The target was a gamma-butyrobetaine hydroxylase-like N-terminal domain-containing protein from Variovorax.

Target sequence: MAPESIVDHRARAALEFCWGDGERYLATYRMLRASCPCADCKVLRAAGGDGNAGDDVQLADIQPVGAYGVQFVFSDGHDRGIFPWGFLRGLLEGRVRSGMTP

Starting minibinder, 75 residues: DNNLPEIRFDAKKQIFYVREGGRWIRFTPRQIAEYLREPNPGDWKWVRIPGMWVKITPDRLTVFANGKRYELPIQ

The two are predicted to dock like this:
């Protein structure tokens, strides 16, 4: 299910996602870039790489893809990754359960 | 903060309507930006509304509806 809002926090280099159940998640641009589910990034991760995520990657844009998910456009020119909403929610929940509590 | 009112966009007229008190009231792009909470300076915000996404920046709104993209200056 898609979130109700996505807020860009440029100074923190992060996006804040808010879902209708009241849950809020913060995700850095780097984490999102490193988690890109596109075919090239999946192959790289399967070979032991981290998807070429740089510490200073910036987010240039986001674009919804119908009801399916969201496409992130990163400063390194990578824009092939579409994050299905369920994949994105699961990714964010996994970080909370693994101790990303402030 | 999860009690957003119902908002509709008339693409032909490029007018927003917000439901308040059982009535539809016309809102300008500026009024919509103020209503949906302005982003911080240099930031943007995307809000999902049934039937559309609205992206809010300091100088404009971008509406994604019916497979189309509409750019509206905030005035």

The site comprised the target's strand segments E4 to H9 and D61 to P64, with nearby residues including R10 and W85. The binder's fourth strand paired with the former segment through backbone hydrogen bonds.

All structures and binding effects described here were computed, and none was measured. Each mutant was made from the best design so far, called the reference, and its mutation was carried forward only where stated.

## Mutant 1: position 44

With W to K at position 44, predicted binding trailed that of the reference. The tryptophan, in the fourth strand, had paired with the backbone of target D8 and rested against target D8 and L59. The mutant could not be placed reliably on the target, possibly because a charge suited this partly nonpolar patch poorly.

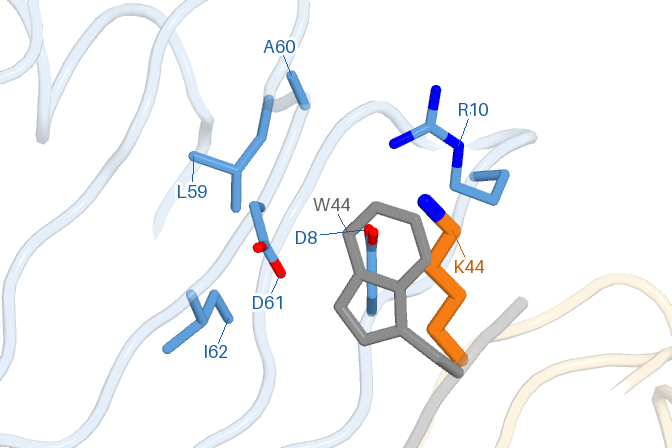
W to K at position 44, with the old side chain gray, the new one orange and target residues, including D8, L59 and I62, blue. Each close-up shows one of several predicted models, with close polar atoms joined by dashes; the discussion ignores those that don't recur across predictions.

## Mutant 2: position 47

After V to N at position 47, affinity was estimated to be far lower than the reference's. This fourth-strand valine had only grazed target E4 and S5, yet no dependable complex emerged without it. Asparagine's weaker preference for strands may have unsettled the pairing.

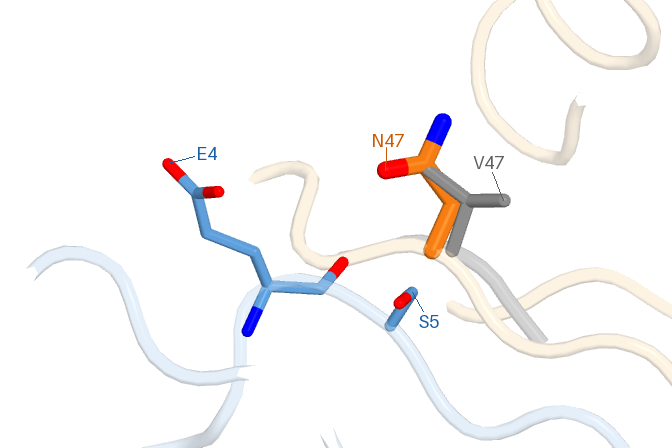
V to N at position 47, beside target E4 and S5.

## Mutant 3: position 64

The binder was altered by F to W at position 64. Its modelled grip tightened, and this mutant became the reference. Both rings lay against target P64 from the sixth strand, but binder W44 and W46 now reached target I6, and W46 also met target V70. The larger ring may have seated the neighbouring side chains more snugly.

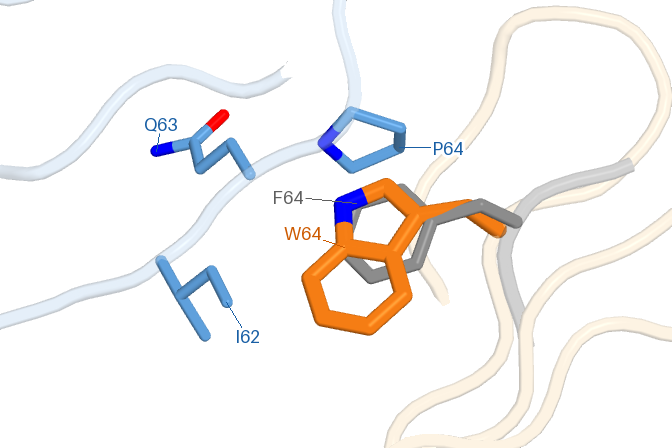
F to W at position 64, with target I62, Q63 and P64.

## Mutant 4: position 44

W to I at position 44 made little predicted difference to complex formation. Isoleucine kept the backbone pairing with target D8 but gave up packing against target I6, D8, L15 and I62. New contacts may have compensated: binder E38 and D43 met target V7, and D43 hydrogen-bonded to target H9.

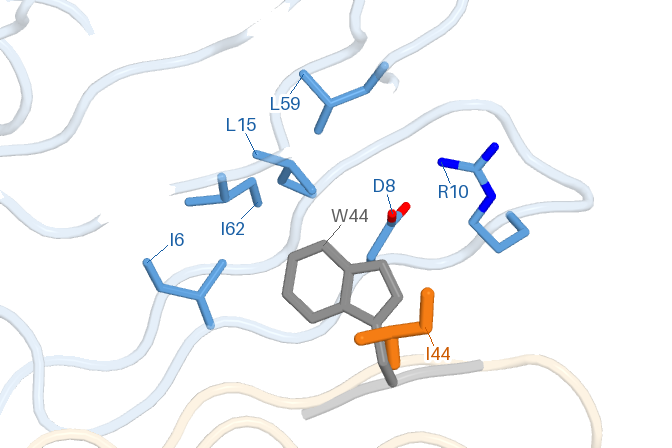
W to I at position 44, among target residues including I6, D8, L15 and I62.

## Mutant 5: position 43

The computed effect of D to M at position 43 was a reduction in binding. Despite lying near the like charge of target D8, this fourth-strand aspartate had hydrogen-bonded to the backbones of target D8 and R10. Methionine merely leaned on target H9, suggesting that those bonds outweighed any repulsion.

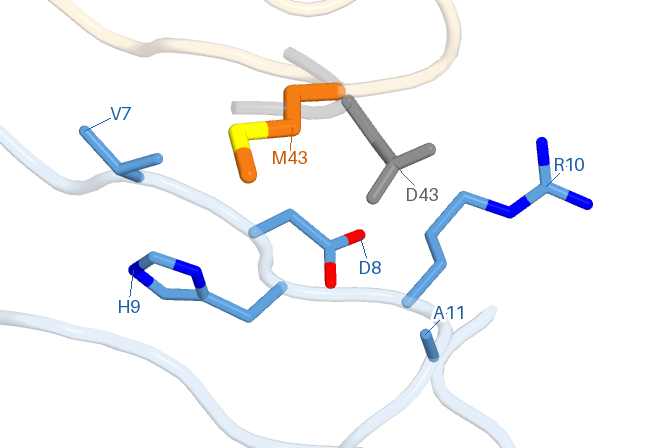
D to M at position 43, along target V7 to A11.

## Mutant 6: position 69

With R to S at position 69, predicted binding fell behind the reference's. Arginine had reached from the seventh strand to form a salt bridge with target D61. The short, neutral serine made no lasting contact, and the missing charge pair probably accounted for the decline.

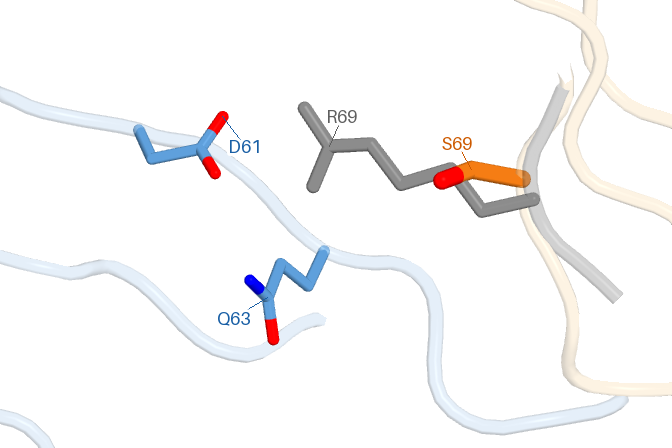
R to S at position 69, with target D61 and Q63.

## Mutant 7: position 64

The affinity of the mutant with W to Y at position 64 was estimated to be lower than the reference's. Tyrosine retained contact with target P64 and added target Q63, so the contacts alone did not explain the result.

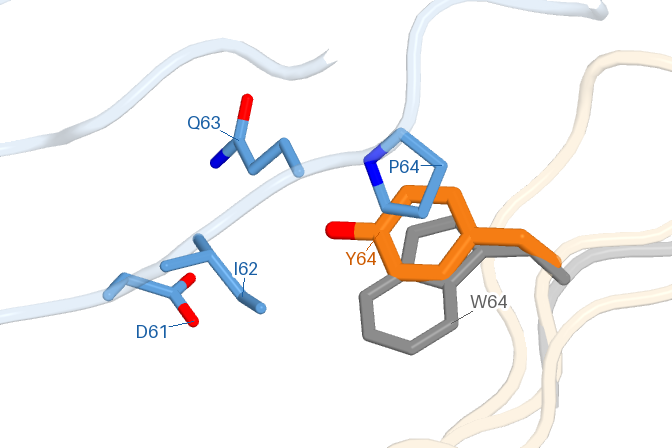
W to Y at position 64, along target D61 to P64.

## Mutant 8: position 47

V to F was introduced at position 47, and the modelled grip loosened greatly. Valine had scarcely met target E4 and S5, and phenylalanine yielded no reliable bound arrangement. Since polar and aromatic replacements both fared badly, the compact, branched valine probably supported the shape of the binder's own strand.

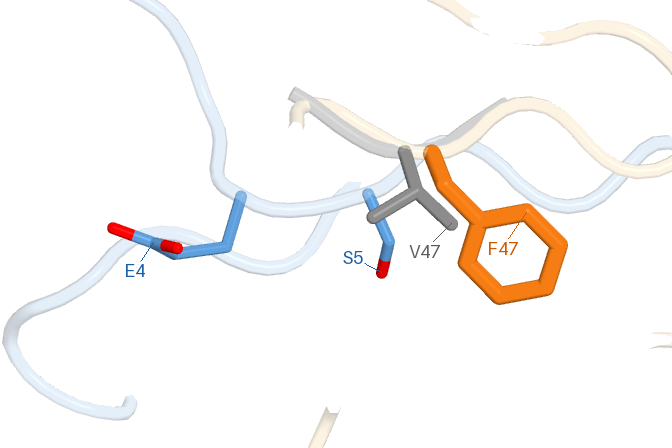
V to F at position 47, beside target E4 and S5.

## Mutant 9: position 46

W to L at position 46 brought a large predicted gain in complex formation, and this mutant became the reference. Leucine preserved the fourth strand's backbone pairing with target I6 and its packing against target I6 and P64, while shedding contacts with target I62, Q63, V70 and W85. The smaller hydrophobic group may have fitted a space that tryptophan crowded.

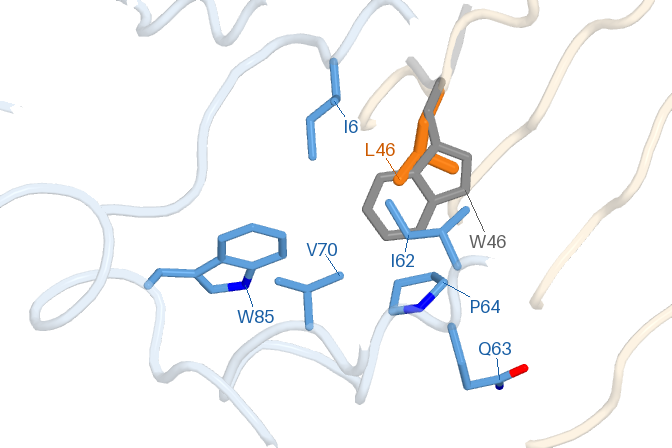
W to L at position 46, among target residues including I6, P64, V70 and W85.

## Mutant 10: position 55

Judged against the reference, K to I at position 55 sharply reduced computed binding. The fifth-strand lysine had formed a salt bridge with target D61 and lain against target I62. Isoleucine only brushed I62 and could not pair with the acid, a likely cause of the drop.

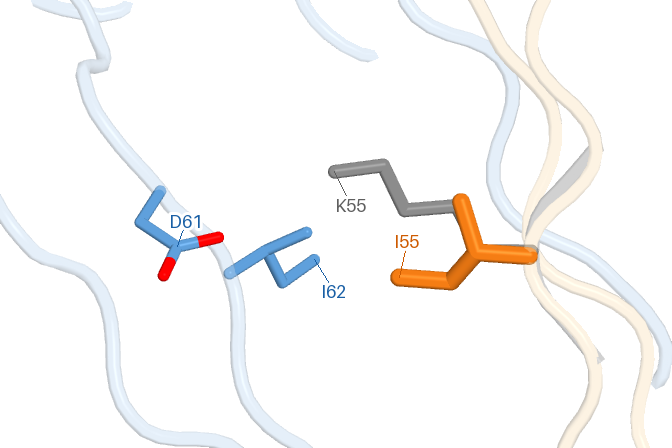
K to I at position 55, with target D61 and I62.

## Mutant 11: position 55

With K to G at position 55, predicted binding lagged far behind the reference's. Glycine kept neither the bridge to target D61 nor the packing against target I62. The similar outcomes with isoleucine and glycine pointed to a need for lysine's charge and reach.

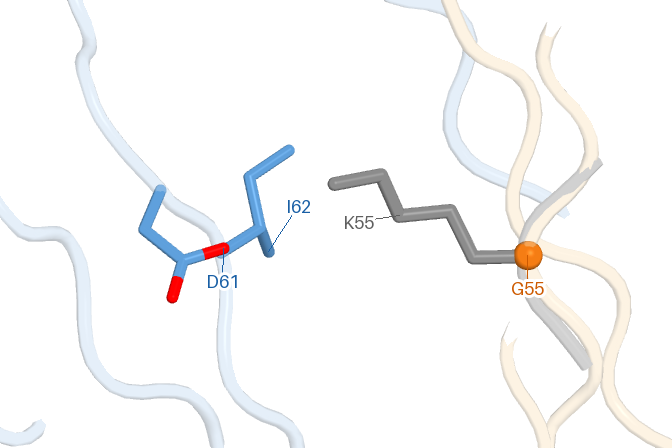
K to G at position 55, with target D61 and I62.

## Mutant 12: position 64

After W to D at position 64, estimated affinity was far below the reference's. Tryptophan had covered target Q63 and P64 and hydrogen-bonded to Q63, whereas aspartate hardly reached P64. Proline packs well against aromatic faces, and losing that surface was probably costly.

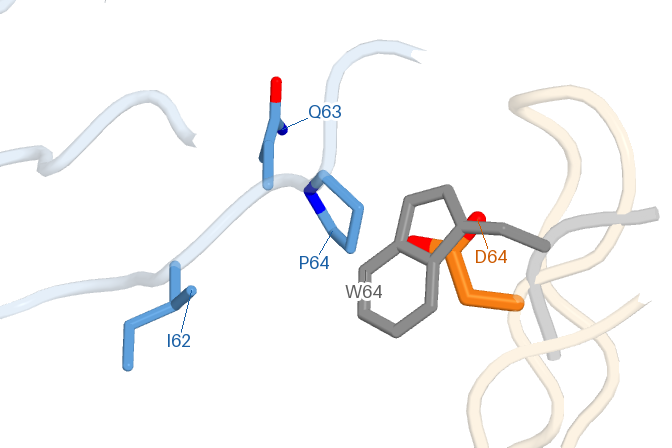
W to D at position 64, with target I62, Q63 and P64.

## Mutant 13: position 46

The binder was altered by L to K at position 46. Its predicted hold became much weaker. Leucine had nestled against target I6 and P64, while the lysine mutant had no well-defined placement. Burying a charge between these nonpolar residues was presumably unfavorable.

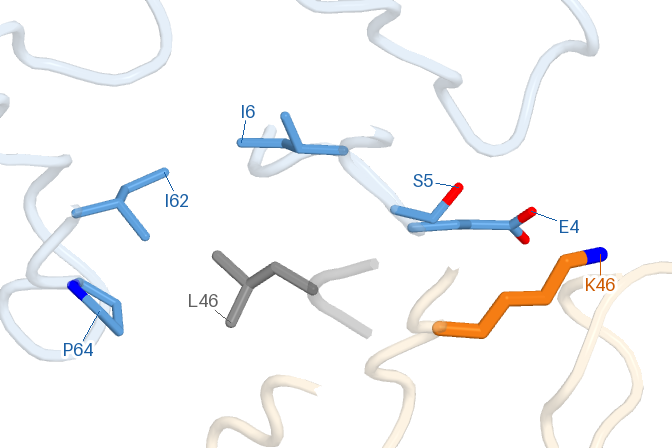
L to K at position 46, with the mutant overlaid on the earlier design's pose near target I6, I62 and P64.

## Mutant 14: position 1

D to S at position 1 produced a predicted gain in complex formation, making this mutant the reference. Both residues, in the terminal loop, only skimmed target E4, but binder N2 gained a backbone hydrogen bond to it. Removing a negative charge may have let the terminus settle beside the glutamate.

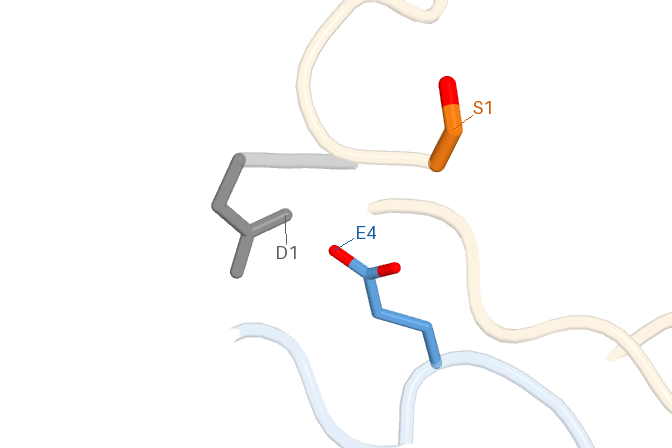
D to S at position 1 near target E4, with the old binder overlaid on the new pose.

## Mutant 15: position 44

The computed effect of W to K at position 44, now in the updated reference, was a reduction in binding. Lysine kept the pairing with target D8 and bonded to the backbone of target A60, but lost the packing against target I6, D8, L15 and I62. As isoleucine had been tolerated, hydrophobic character seemed to matter more than ring size.

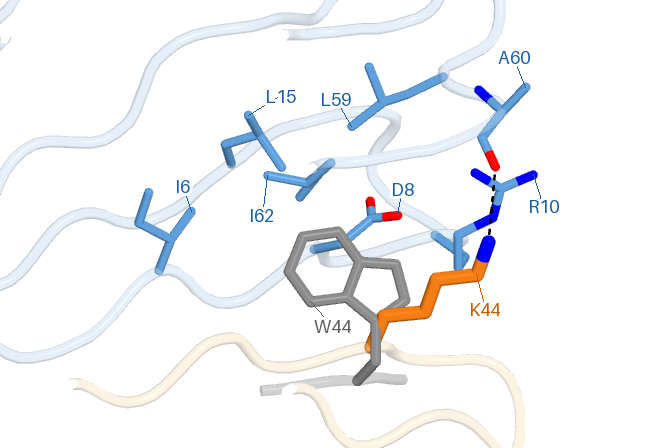
W to K at position 44, among target residues including I6, D8, L15 and A60.

## Mutant 16: position 48

With R to D at position 48, predicted binding fell far short of the reference's. Aspartate maintained the fourth strand's pairing with target E4 but lost arginine's hydrogen bonds to the backbones of target A2 and P3. It also placed a negative charge against that glutamate, probably causing repulsion.

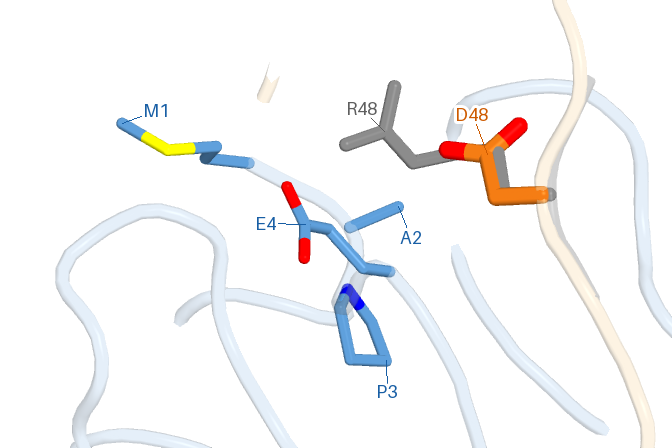
R to D at position 48, along target M1 to E4.

## Mutant 17: position 40

After N to V at position 40, affinity was estimated to be lower than the reference's. This loop asparagine had touched target V7 and hydrogen-bonded to target E16. Valine, whose side chain cannot form such a bond, made no persistent contact, and binder N2 lost its bond to target E4. Either loss may have contributed.

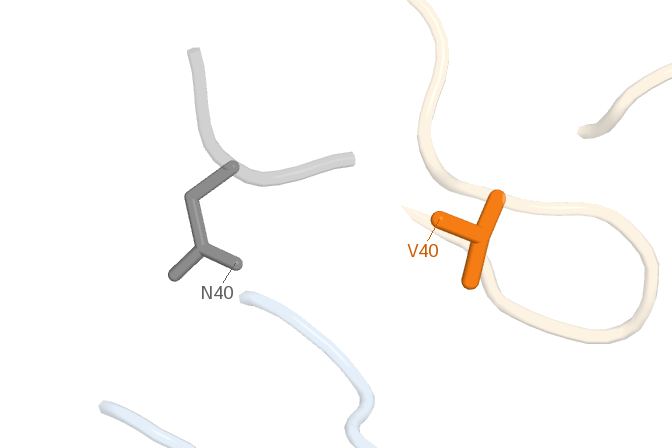
N to V at position 40, with the old binder overlaid on the new pose and no target residue near enough to show.

## Mutant 18: position 48

R to M was introduced at position 48, leaving the modelled grip about as it was. Methionine kept the pairing and packing with target E4 without bonding to target A2 or P3. Those bonds therefore appeared dispensable, which supported repulsion as the explanation for the aspartate result.

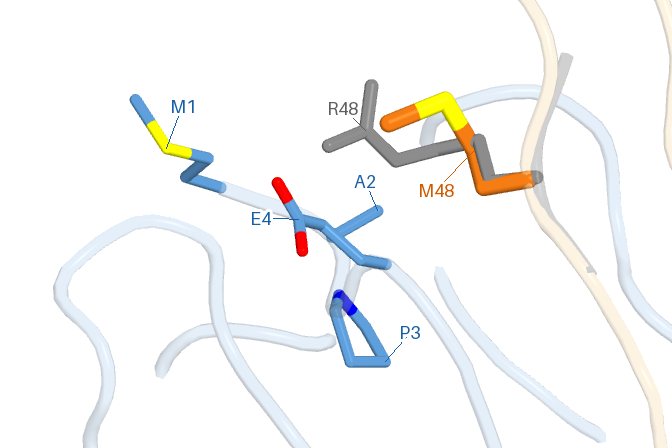
R to M at position 48, along target M1 to E4.

## Mutant 19: position 48

Judged against the reference, R to I at position 48 reduced predicted binding. Isoleucine still paired with target E4 but packed against target P3 and W85 instead of A2 and E4. Binder L46 lost contact with target P64, and binder W53 lost its backbone bond to target G66. Branching near the backbone may have displaced neighbours that flexible arginine and methionine left undisturbed.

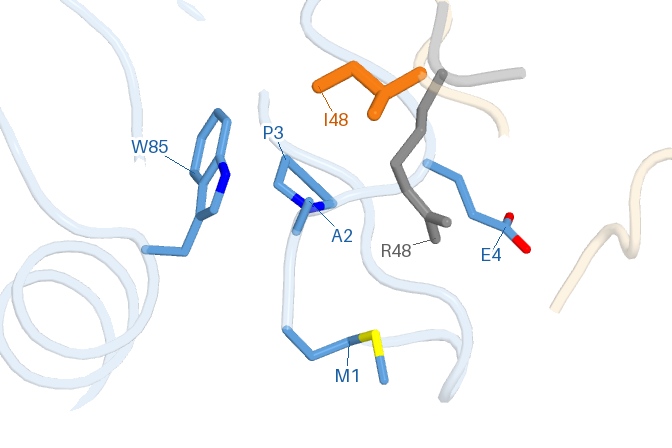
R to I at position 48, with target M1 to E4 and W85.

## Final design and target preferences

The best design was mutant 14, which combined F to W at position 64, W to L at position 46 and D to S at position 1. It was predicted to bind far better than the starting design, and its interface was modelled with confidence.

Final sequence: SNNLPEIRFDAKKQIFYVREGGRWIRFTPRQIAEYLREPNPGDWKLVRIPGMWVKITPDRLTVWANGKRYELPIQ

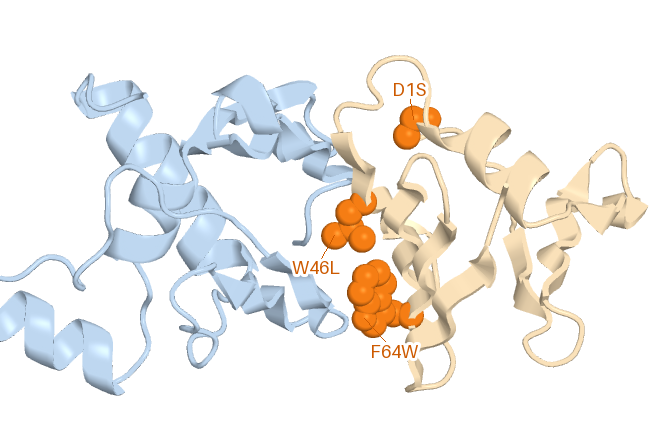
The final complex, with the target pale blue, the binder pale orange and side chains differing from the start as orange spheres.

The predictions favored a binder strand, positions 43 to 48, paired with the backbones of target E4, I6 and D8. Along it, they preferred hydrogen-bonding aspartate at 43, hydrophobic tryptophan or isoleucine at 44, medium-sized leucine at 46, valine at 47 despite its minimal contact, and long, flexible arginine or methionine at 48.

Beside this strand, they favored tryptophan at 64 over target Q63 and P64, and long, positive side chains at 55 and 69 facing target D61. Binder W53 also covered target P64 and W85 but was never varied. At the edges, serine at 1 and asparagine at 40 were preferred.

The changes to avoid, according to the predictions, were lysine at the hydrophobic positions 44 and 46, acidic residues near target E4, isoleucine at 48, smaller side chains at 64, asparagine or phenylalanine at 47, and removal of either salt bridge to target D61.